Side-chain replacements in a minibinder against a Cyclobacterium DUF2513 protein

The target was a DUF2513 domain-containing protein from Cyclobacterium, or possibly one domain of it.

Target sequence: MKRDLELIKKILLRMEEDTDPFKPKNTVFVENVEKHEFYYHLKLLWQGELIEAKVLNNNSGEYYYPTALTWEGHEFLGALKNDTAWAKLKKNVISKGTDVPFSVLKELLFSWIKVELM

Starting binder sequence: MSSDEVVSLFLSNSRSYVESLMSKGMDLAEIFEKAVKDMKELYPEIDEVDIIMVQTSLLFEYAEIKKERAQ

Predicted structure:
Amino acid sequence: MKRDLELIKKILLRMEEDTDPFKPKNTVFVENVEKHEFYYHLKLLWQGELIEAKVLNNNSGEYYYPTALTWEGHEFLGALKNDTAWAKLKKNVISKGTDVPFSVLKELLFSWIKVELM
Amino acid sequence: MSSDEVVSLFLSNSRSYVESLMSKGMDLAEIFEKAVKDMKELYPEIDEVDIIMVQTSLLFEYAEIKKERAQ
């Protein structure tokens, strides 16, 4: 399963919208994504400590419901909204593929934000 | 049954559950309402997160069936 940073951004944006305590909770759903791809990316975000989630495993699969953004999750989402840092991440890391650990992707994005703010 | 067992039952049977209800003419909103009623019959104190977790799986199955029928 290949990592999709656009999907990660969409998921985190939907979770940010769902954090208002005065609104009914909604299904965190992204259109035009396969079920297994969706749950794989929730697993990545949960393992990367960007989200809290309810996790359920059974004989038919591994299921996740994202319940909250963590502090680092909020910061990561803020960094993803920076168009220059985002473009650099996509150009230099995504095109070179899937062997970069997720923790390294986080550090690269944050380092490019620091450069942008200088 | 525990709440996790109810959720697991619906997750494991999401496709057939949705197929059956669509064959009776139900739309997604009606399927969601039916699922909440059925889950509460098995575990009346089921919480919102569990309900939404099941409804997410039902939504995926509904969308897949719709796509298959459009071909």
């Amino acid at each position: 399963m290949k990592r999709d940073l656009e999907l990660i951004k969409k998921i985190l944006l939907r979770m940010e919208e769902d954090t208002d305590p005065f609104k009914p909770k909604n299904t965190v759903f992204v259109e035009n994504v396969e079920k297994h791809e969706f749950y794989y990316h929730l697993k990545l975000l949960w393992q990367g400590e960007l989200i809290e989630a309810k996790v359920l495993n059974n004989n038919s699969g591994e299921y996740y419901y994202p319940t909250a953004l963590t502090w680092e999750g909020h910061e990561f989402l803020g960094a993803l909204k920076n168009d220059t840092a985002w473009a650099k991440l996509k150009k230099n890391v995504i095109s070179k593929g899937t062997d970069v650990p997720f923790s390294v992707l986080k550090e690269l994005l944050f380092s490019w934000i620091k450069v942008e703010l200088m | 049954m525990s709440s996790d067992e109810v959720v697991s039952l619906f997750l494991s049977n999401s496709r057939s559950y949705v197929e059956s209800l669509m064959s009776k003419g139900m739309d997604l909103a009606e399927i969601f309402e039916k699922a909440v009623k059925d889950m509460k019959e098995l575990y009346p104190e089921i919480d919102e997160v569990d309900i939404i977790m099941v409804q997410t799986s039902l939504l995926f199955e509904y969308a897949e069936i719709k796509k298959e029928r459009a071909q």

All structures and outcomes described here are predictions from a structural model, and none has been verified by measurement.

The first mutant changed Ser57 to His on the binder's third helix, where the serine only grazed the target's Tyr39. With this replacement introduced, binding was predicted to improve. The histidine packed against the target's Lys35, Tyr39 and Tyr63 and formed a hydrogen bond to Tyr39. Its ring probably filled space that serine could not reach while offering a polar partner to the tyrosine. This mutant became the best design so far.

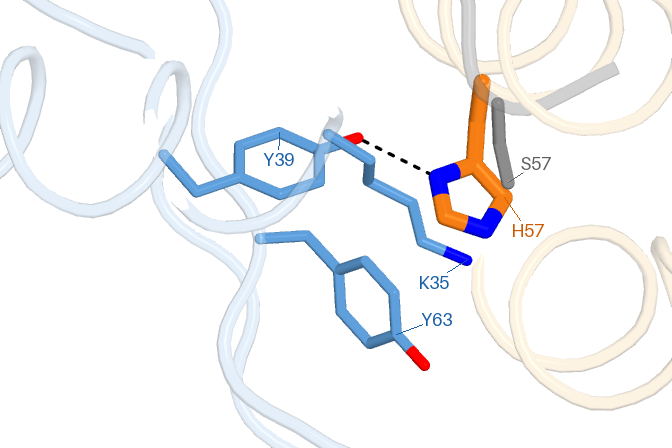
Ser57 to His, with the old side chain in gray, the new one in orange, and the target's Lys35, Tyr39 and Tyr63 in blue. Throughout, dashed lines are the polar contacts of just the one model drawn; the text goes by what most predictions agree on, which may be fewer bonds.

The next replacement was Phe60 to Leu, on the same helix. The phenylalanine lay against the target's loop residue Phe29 and its helical Lys35 and Phe38. Predicted affinity following the change turned out much lower. Leucine still reached Lys35 and Phe38 and picked up Tyr39, but it lost Phe29, and the binder's Met53 came away from the target's Tyr64. A branched hydrophobic group was apparently a poor substitute for a flat ring among these aromatic neighbors.

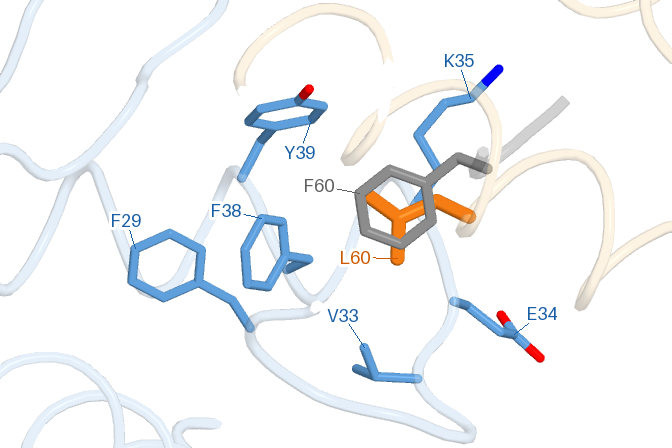
Phe60 to Leu, with the target's Phe29, Lys35, Phe38 and Tyr39.

Another mutant changed the binder's Phe60 to Gln, at the same site between the target's Phe29, Lys35 and Phe38. Compared with the best design so far, its computed binding was far weaker. The model could not place it reliably, so its contacts were unknown. A flexible, polar amide would plausibly cover the target's rings less well.

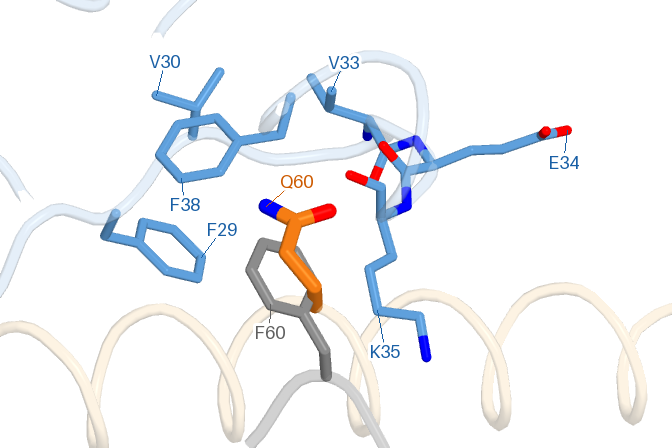
Phe60 to Gln, with the target's Phe29, Val30, Lys35 and Phe38.

Glu48 to Ile and Phe60 to Tyr were then made together on the third helix. Glu48 had brushed the target's Lys25, while Phe60 occupied the patch around the target's Phe29 and Phe38. Against the target, this form was predicted to perform far worse than the best design so far. No dependable binding arrangement emerged. One replacement removed a negative charge and the other added a hydroxyl, and this mutant alone could not separate their effects.

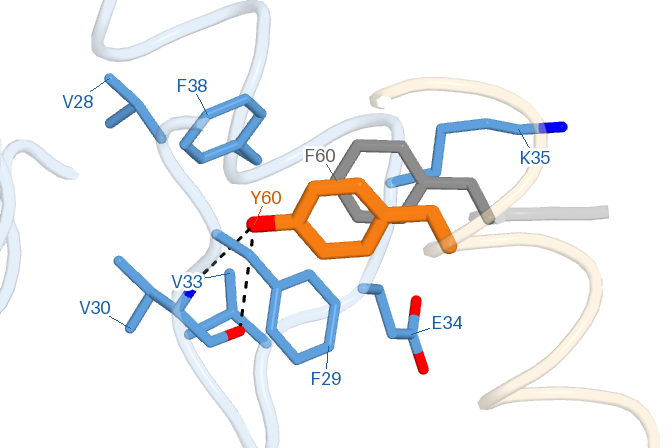
Phe60 to Tyr in the double mutant, with the target's Phe29, Val30, Lys35 and Phe38.

Asp50 to Gln was paired with Glu64 to Leu, also on the third helix. Asp50 formed a salt bridge with the target's strand residue Lys54, and Glu64 formed one with its Lys35. The modelled interaction lost a great deal of strength, and the binder's position became uncertain. Neither new side chain could offer a lysine an opposite charge, which was a likely cause, although the share of each was unknown.

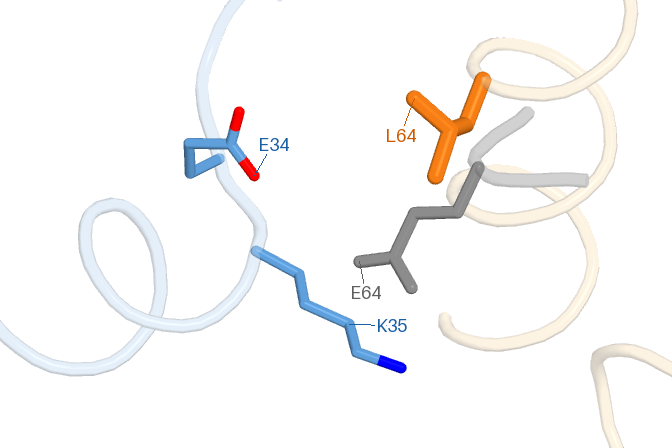
Glu64 to Leu in the double mutant, with the target's Glu34 and Lys35.

On the binder's first helix, the next mutant changed Leu11 to Val. The leucine rested on Leu56 and Tyr63 in the target's strands. Carrying valine, the binder was expected to bind much worse than the best design so far. The model gave no trustworthy complex. Valine is shorter and less comfortable in a helix, so it may have left a gap or unsettled the binder.

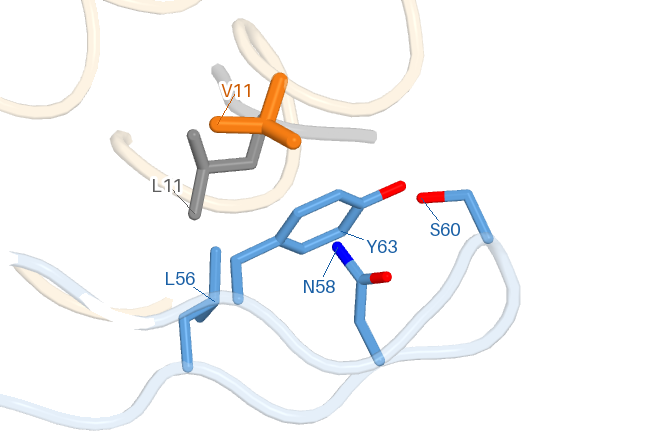
Leu11 to Val, with the target's Leu56, Asn58 and Tyr63.

The binder's Phe60 was next changed to Ser, replacing the side chain that met the target's Phe29, Lys35 and Phe38. Once serine was introduced, predicted binding weakened sharply. Its placement on the target was unresolved. Like leucine and glutamine, serine lacks an aromatic ring, and it probably left most of the patch uncovered.

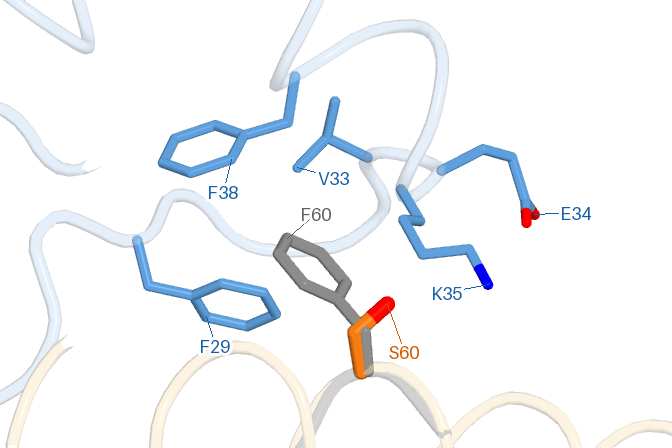
Phe60 to Ser, laid onto the earlier design's pose, with the target's Phe29, Lys35 and Phe38.

The following replacement was Glu64 to Lys, at the binder residue that formed a salt bridge with the target's Lys35. Computed affinity turned out far lower, with no settled docking position. Reversing the charge presumably turned attraction to Lys35 into repulsion, which the target's nearby Glu34 did not offset.

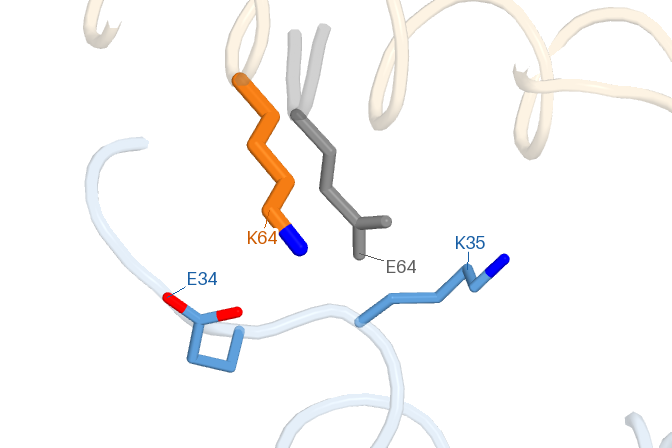
Glu64 to Lys, with the target's Glu34 and Lys35.

Another mutant changed the binder's Asp50 to Met, at the partner of the target's Lys54. Relative to the best design so far, predicted binding was much weaker. The complex was too uncertain to yield contacts. Methionine, like the earlier glutamine, is uncharged, which suggested that the salt bridge mattered.

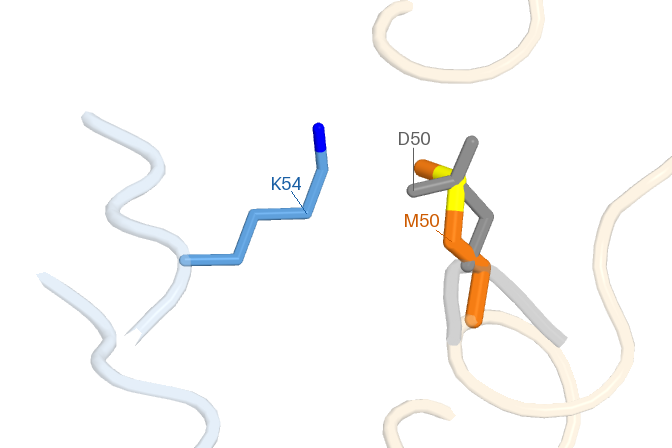
Asp50 to Met, with the target's Lys54.

Leu59 to Phe came next, on the third helix, where the leucine leaned on the target's Phe29. This form was predicted to perform worse against the target than the best design so far. The new ring touched the target's Val28 instead of Phe29. The bulkier side chain may not have fitted where leucine sat, forcing a less useful contact along the loop.

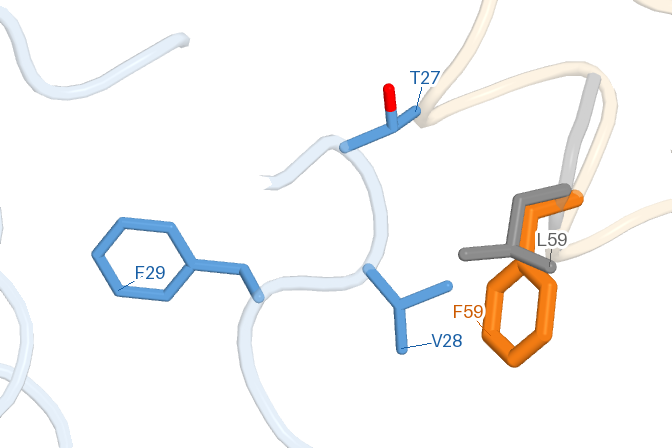
Leu59 to Phe, with the target's Thr27, Val28 and Phe29.

Glu48 to Trp was combined with His57 to Val. The binder's Glu48 lay lightly against the target's Lys25, while His57 packed on the target's Lys35, Tyr39 and Tyr63 and hydrogen-bonded to Tyr39. The computed interaction lost much of its strength, and no reliable complex was found. Valine could supply neither histidine's reach nor its hydrogen bond, but the bulky, uncharged tryptophan could also have been responsible.

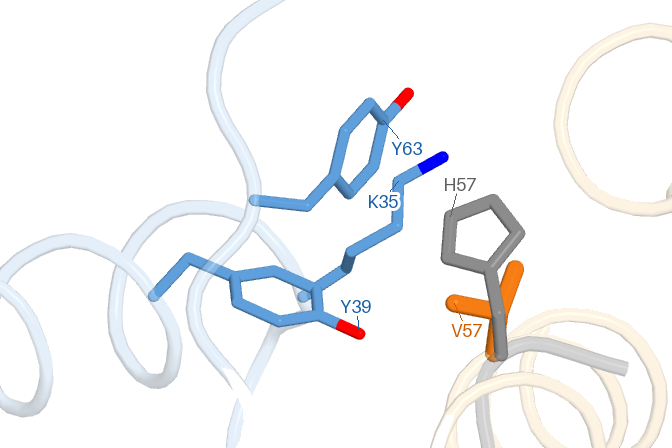
His57 to Val in the double mutant, with the target's Lys35, Tyr39 and Tyr63.

The binder's Leu11, which contacted the target's Leu56 and Tyr63, was then changed to Tyr. Carrying this replacement, the binder was predicted to bind far worse, and the model could not settle on where it sat. With both a smaller and a larger residue faring poorly, the site seemed to need something close to leucine's size and shape.

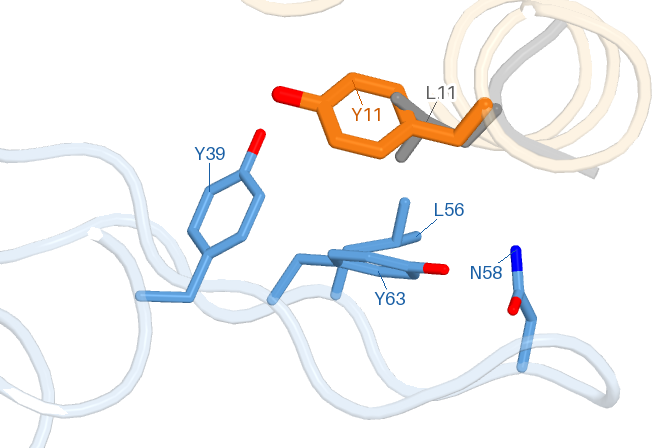
Leu11 to Tyr, with the target's Tyr39, Leu56, Asn58 and Tyr63.

The next mutant changed the binder's Phe60 to Tyr on its own, at the ring lying against the target's Phe29, Lys35 and Phe38. With tyrosine introduced, modelled binding improved. The ring kept those contacts, and its hydroxyl added a hydrogen bond to the backbone of the target's Val30. The binder's Asp4 and Met53 also gained packing against the target's Leu56. Tyrosine likely helped by preserving the aromatic fit while reaching a polar backbone group. The result also implicated Glu48 to Ile in the earlier double mutant's decline, though Glu48's slight contact did not explain so large an effect. This mutant, with His57 and Tyr60, became the best design so far.

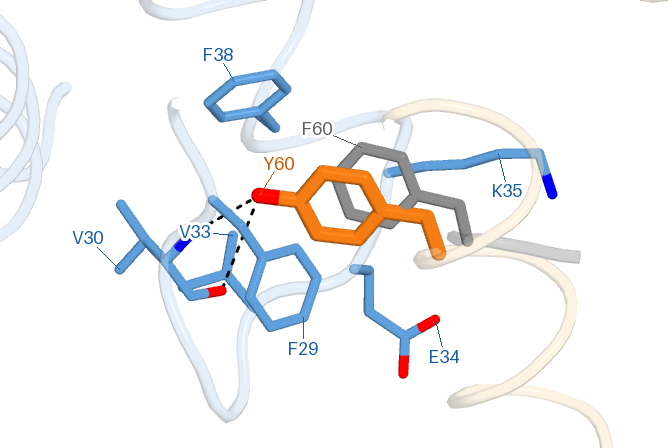
Phe60 to Tyr, with the target's Phe29, Val30, Lys35 and Phe38.

Ala63 to Gln followed, at a third-helix position with no consistent target contact. Predicted affinity turned out much lower. Glutamine reached the target's Phe29, but the binder's Asp4 lost the target's Leu56, its Glu48 lost Lys25, and its Lys67 lost a salt bridge to Glu34. Accommodating the longer side chain may have shifted the binder, at a cost exceeding the value of the new contact.

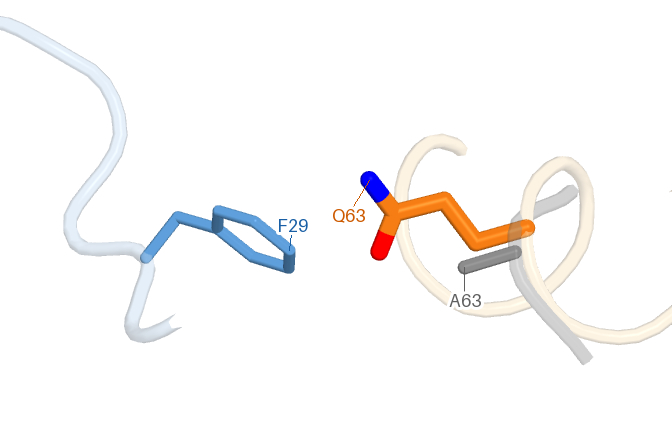
Ala63 to Gln, with the target's Phe29.

The next replacement was Thr56 to Met, in the middle of the binder's third helix, where threonine packed against the target's Thr27 and Tyr65. Set beside the best design so far, its computed binding was far weaker. No credible arrangement was obtained. The long methionine may have crowded a space suited to a compact residue.

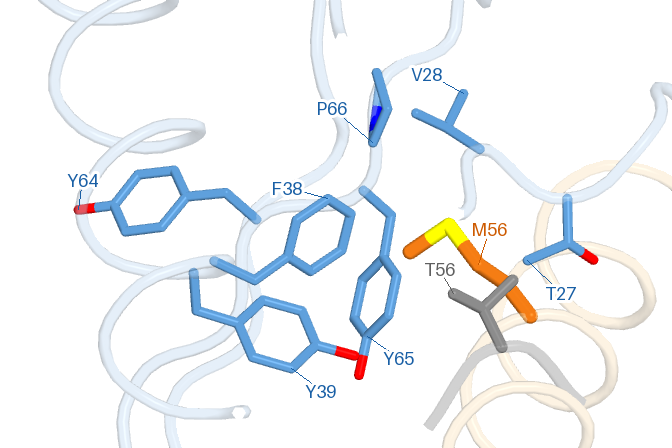
Thr56 to Met, with the target's Thr27, Val28, Phe38 and Tyr65.

The binder's Glu64 was then changed to Asp. The glutamate packed on the target's Lys35, formed a salt bridge with it and hydrogen-bonded to its backbone, while lying near the like-charged Glu34. Against the target, the aspartate form was predicted to perform worse. It only skimmed Glu34 and Lys35. Aspartate has the same charge but is one carbon shorter, so reach appeared to matter as well.

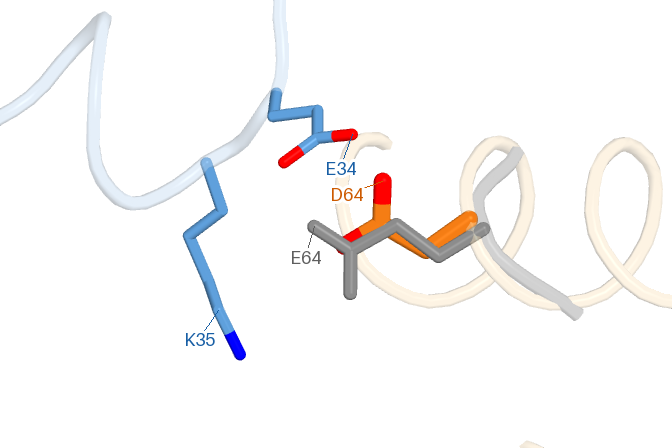
Glu64 to Asp, with the target's Glu34 and Lys35.

Ser12 to Asn, on the first helix, was made together with Ile52 to Gly, on the third. Ser12 hydrogen-bonded to the target's Asn58 and Ser60, and Ile52 packed against its Lys25, Thr27 and Tyr65. The modelled interaction gained strength over the best design so far. Asparagine kept the serine's partners, while glycine had only faint contact with the target's Asn26 and Tyr65. The binder's Phe32, on the second helix, now met the target's Thr27, and its Val49 gained packing on Tyr65 and Thr67. The binder's Glu64 no longer lay close to the target's Glu34, although the contacts of Glu48 with Lys25 and of Lys67 with Glu34 were lost. Removing bulk may have let the surfaces settle differently, but neither replacement could be credited alone. Both were carried forward in the new best design so far.

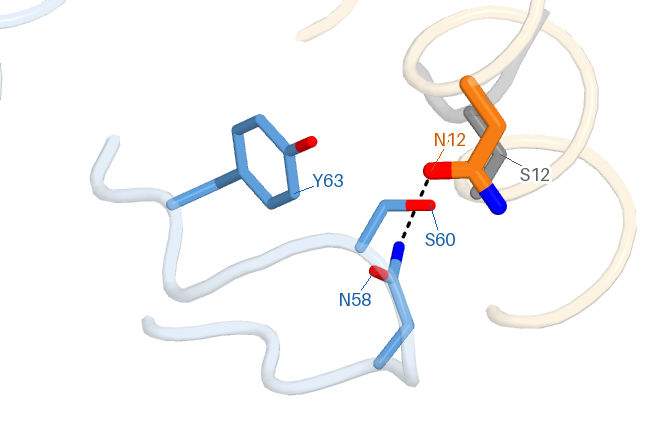
Ser12 to Asn in the double mutant, with the target's Asn58, Ser60 and Tyr63.

Glu64 to Asp was tried in this new background, where the glutamate still held the target's Lys35 through a salt bridge and a backbone hydrogen bond. Carrying aspartate, the binder was expected to bind far worse than the best design so far. The shorter side chain again made only marginal contact with the target's Glu34 and Lys35, supporting the inference that length mattered.

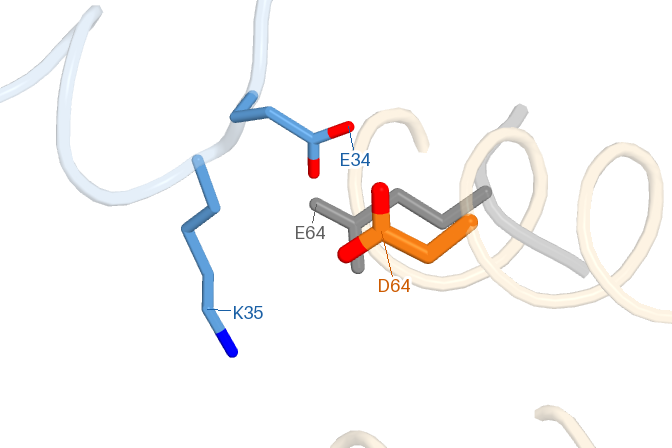
Glu64 to Asp in the binder carrying Asn12 and Gly52, with the target's Glu34 and Lys35.

Another mutant combined Phe32 to His with Ala63 to Gln. The binder's Phe32 rested on the target's Thr27, and Ala63 by now touched the target's Phe29. With both introduced, predicted binding weakened greatly. Histidine made no lasting target contact, while glutamine stayed against Phe29. Losing the Thr27 contact may have contributed, but Ala63 to Gln had been damaging alone, so the histidine's role was unclear.

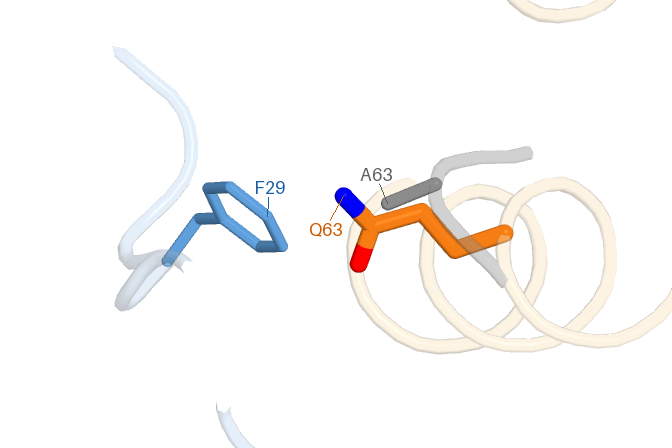
Ala63 to Gln in the double mutant, with the target's Phe29.

The best design overall carried Ser12 to Asn, Ile52 to Gly, Ser57 to His and Phe60 to Tyr. It was predicted to bind far better than the starting binder, with a confidently modelled interface.

Final binder sequence: MSSDEVVSLFLNNSRSYVESLMSKGMDLAEIFEKAVKDMKELYPEIDEVDIGMVQTHLLYEYAEIKKERAQ

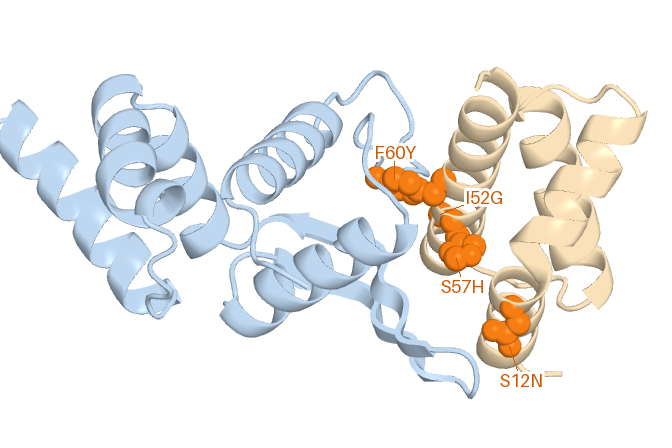
The whole final complex, with the target in pale blue, the binder in pale orange and the side chains that differ from the start as orange spheres.

The predictions favored an interface carried mainly by the binder's third helix. Position 60 needed an aromatic ring against the target's Phe29, Lys35 and Phe38, preferably tyrosine to reach the Val30 backbone. Position 57 favored histidine, which packed among the target's tyrosines and hydrogen-bonded to Tyr39. Acidic residues suited the target's lysines, with Asp50 facing Lys54 and the longer Glu64 facing Lys35. The binder's Val49 and Met53 supplied hydrophobic packing on the target's strands, though neither was varied. On the first helix, Leu11 suited the target's Tyr63, and Asn12 beside the target's Asn58 and Ser60 was favored in combination with Gly52.

The predictions disfavored losing the ring at binder position 60, neutralizing or reversing the acidic partners of the lysines, shortening Glu64 and resizing Leu11. They also went against added bulk at Thr56, Leu59 and Ala63 along the target's loop around Phe29, and gave reason for caution with hydrophobic replacements of Glu48.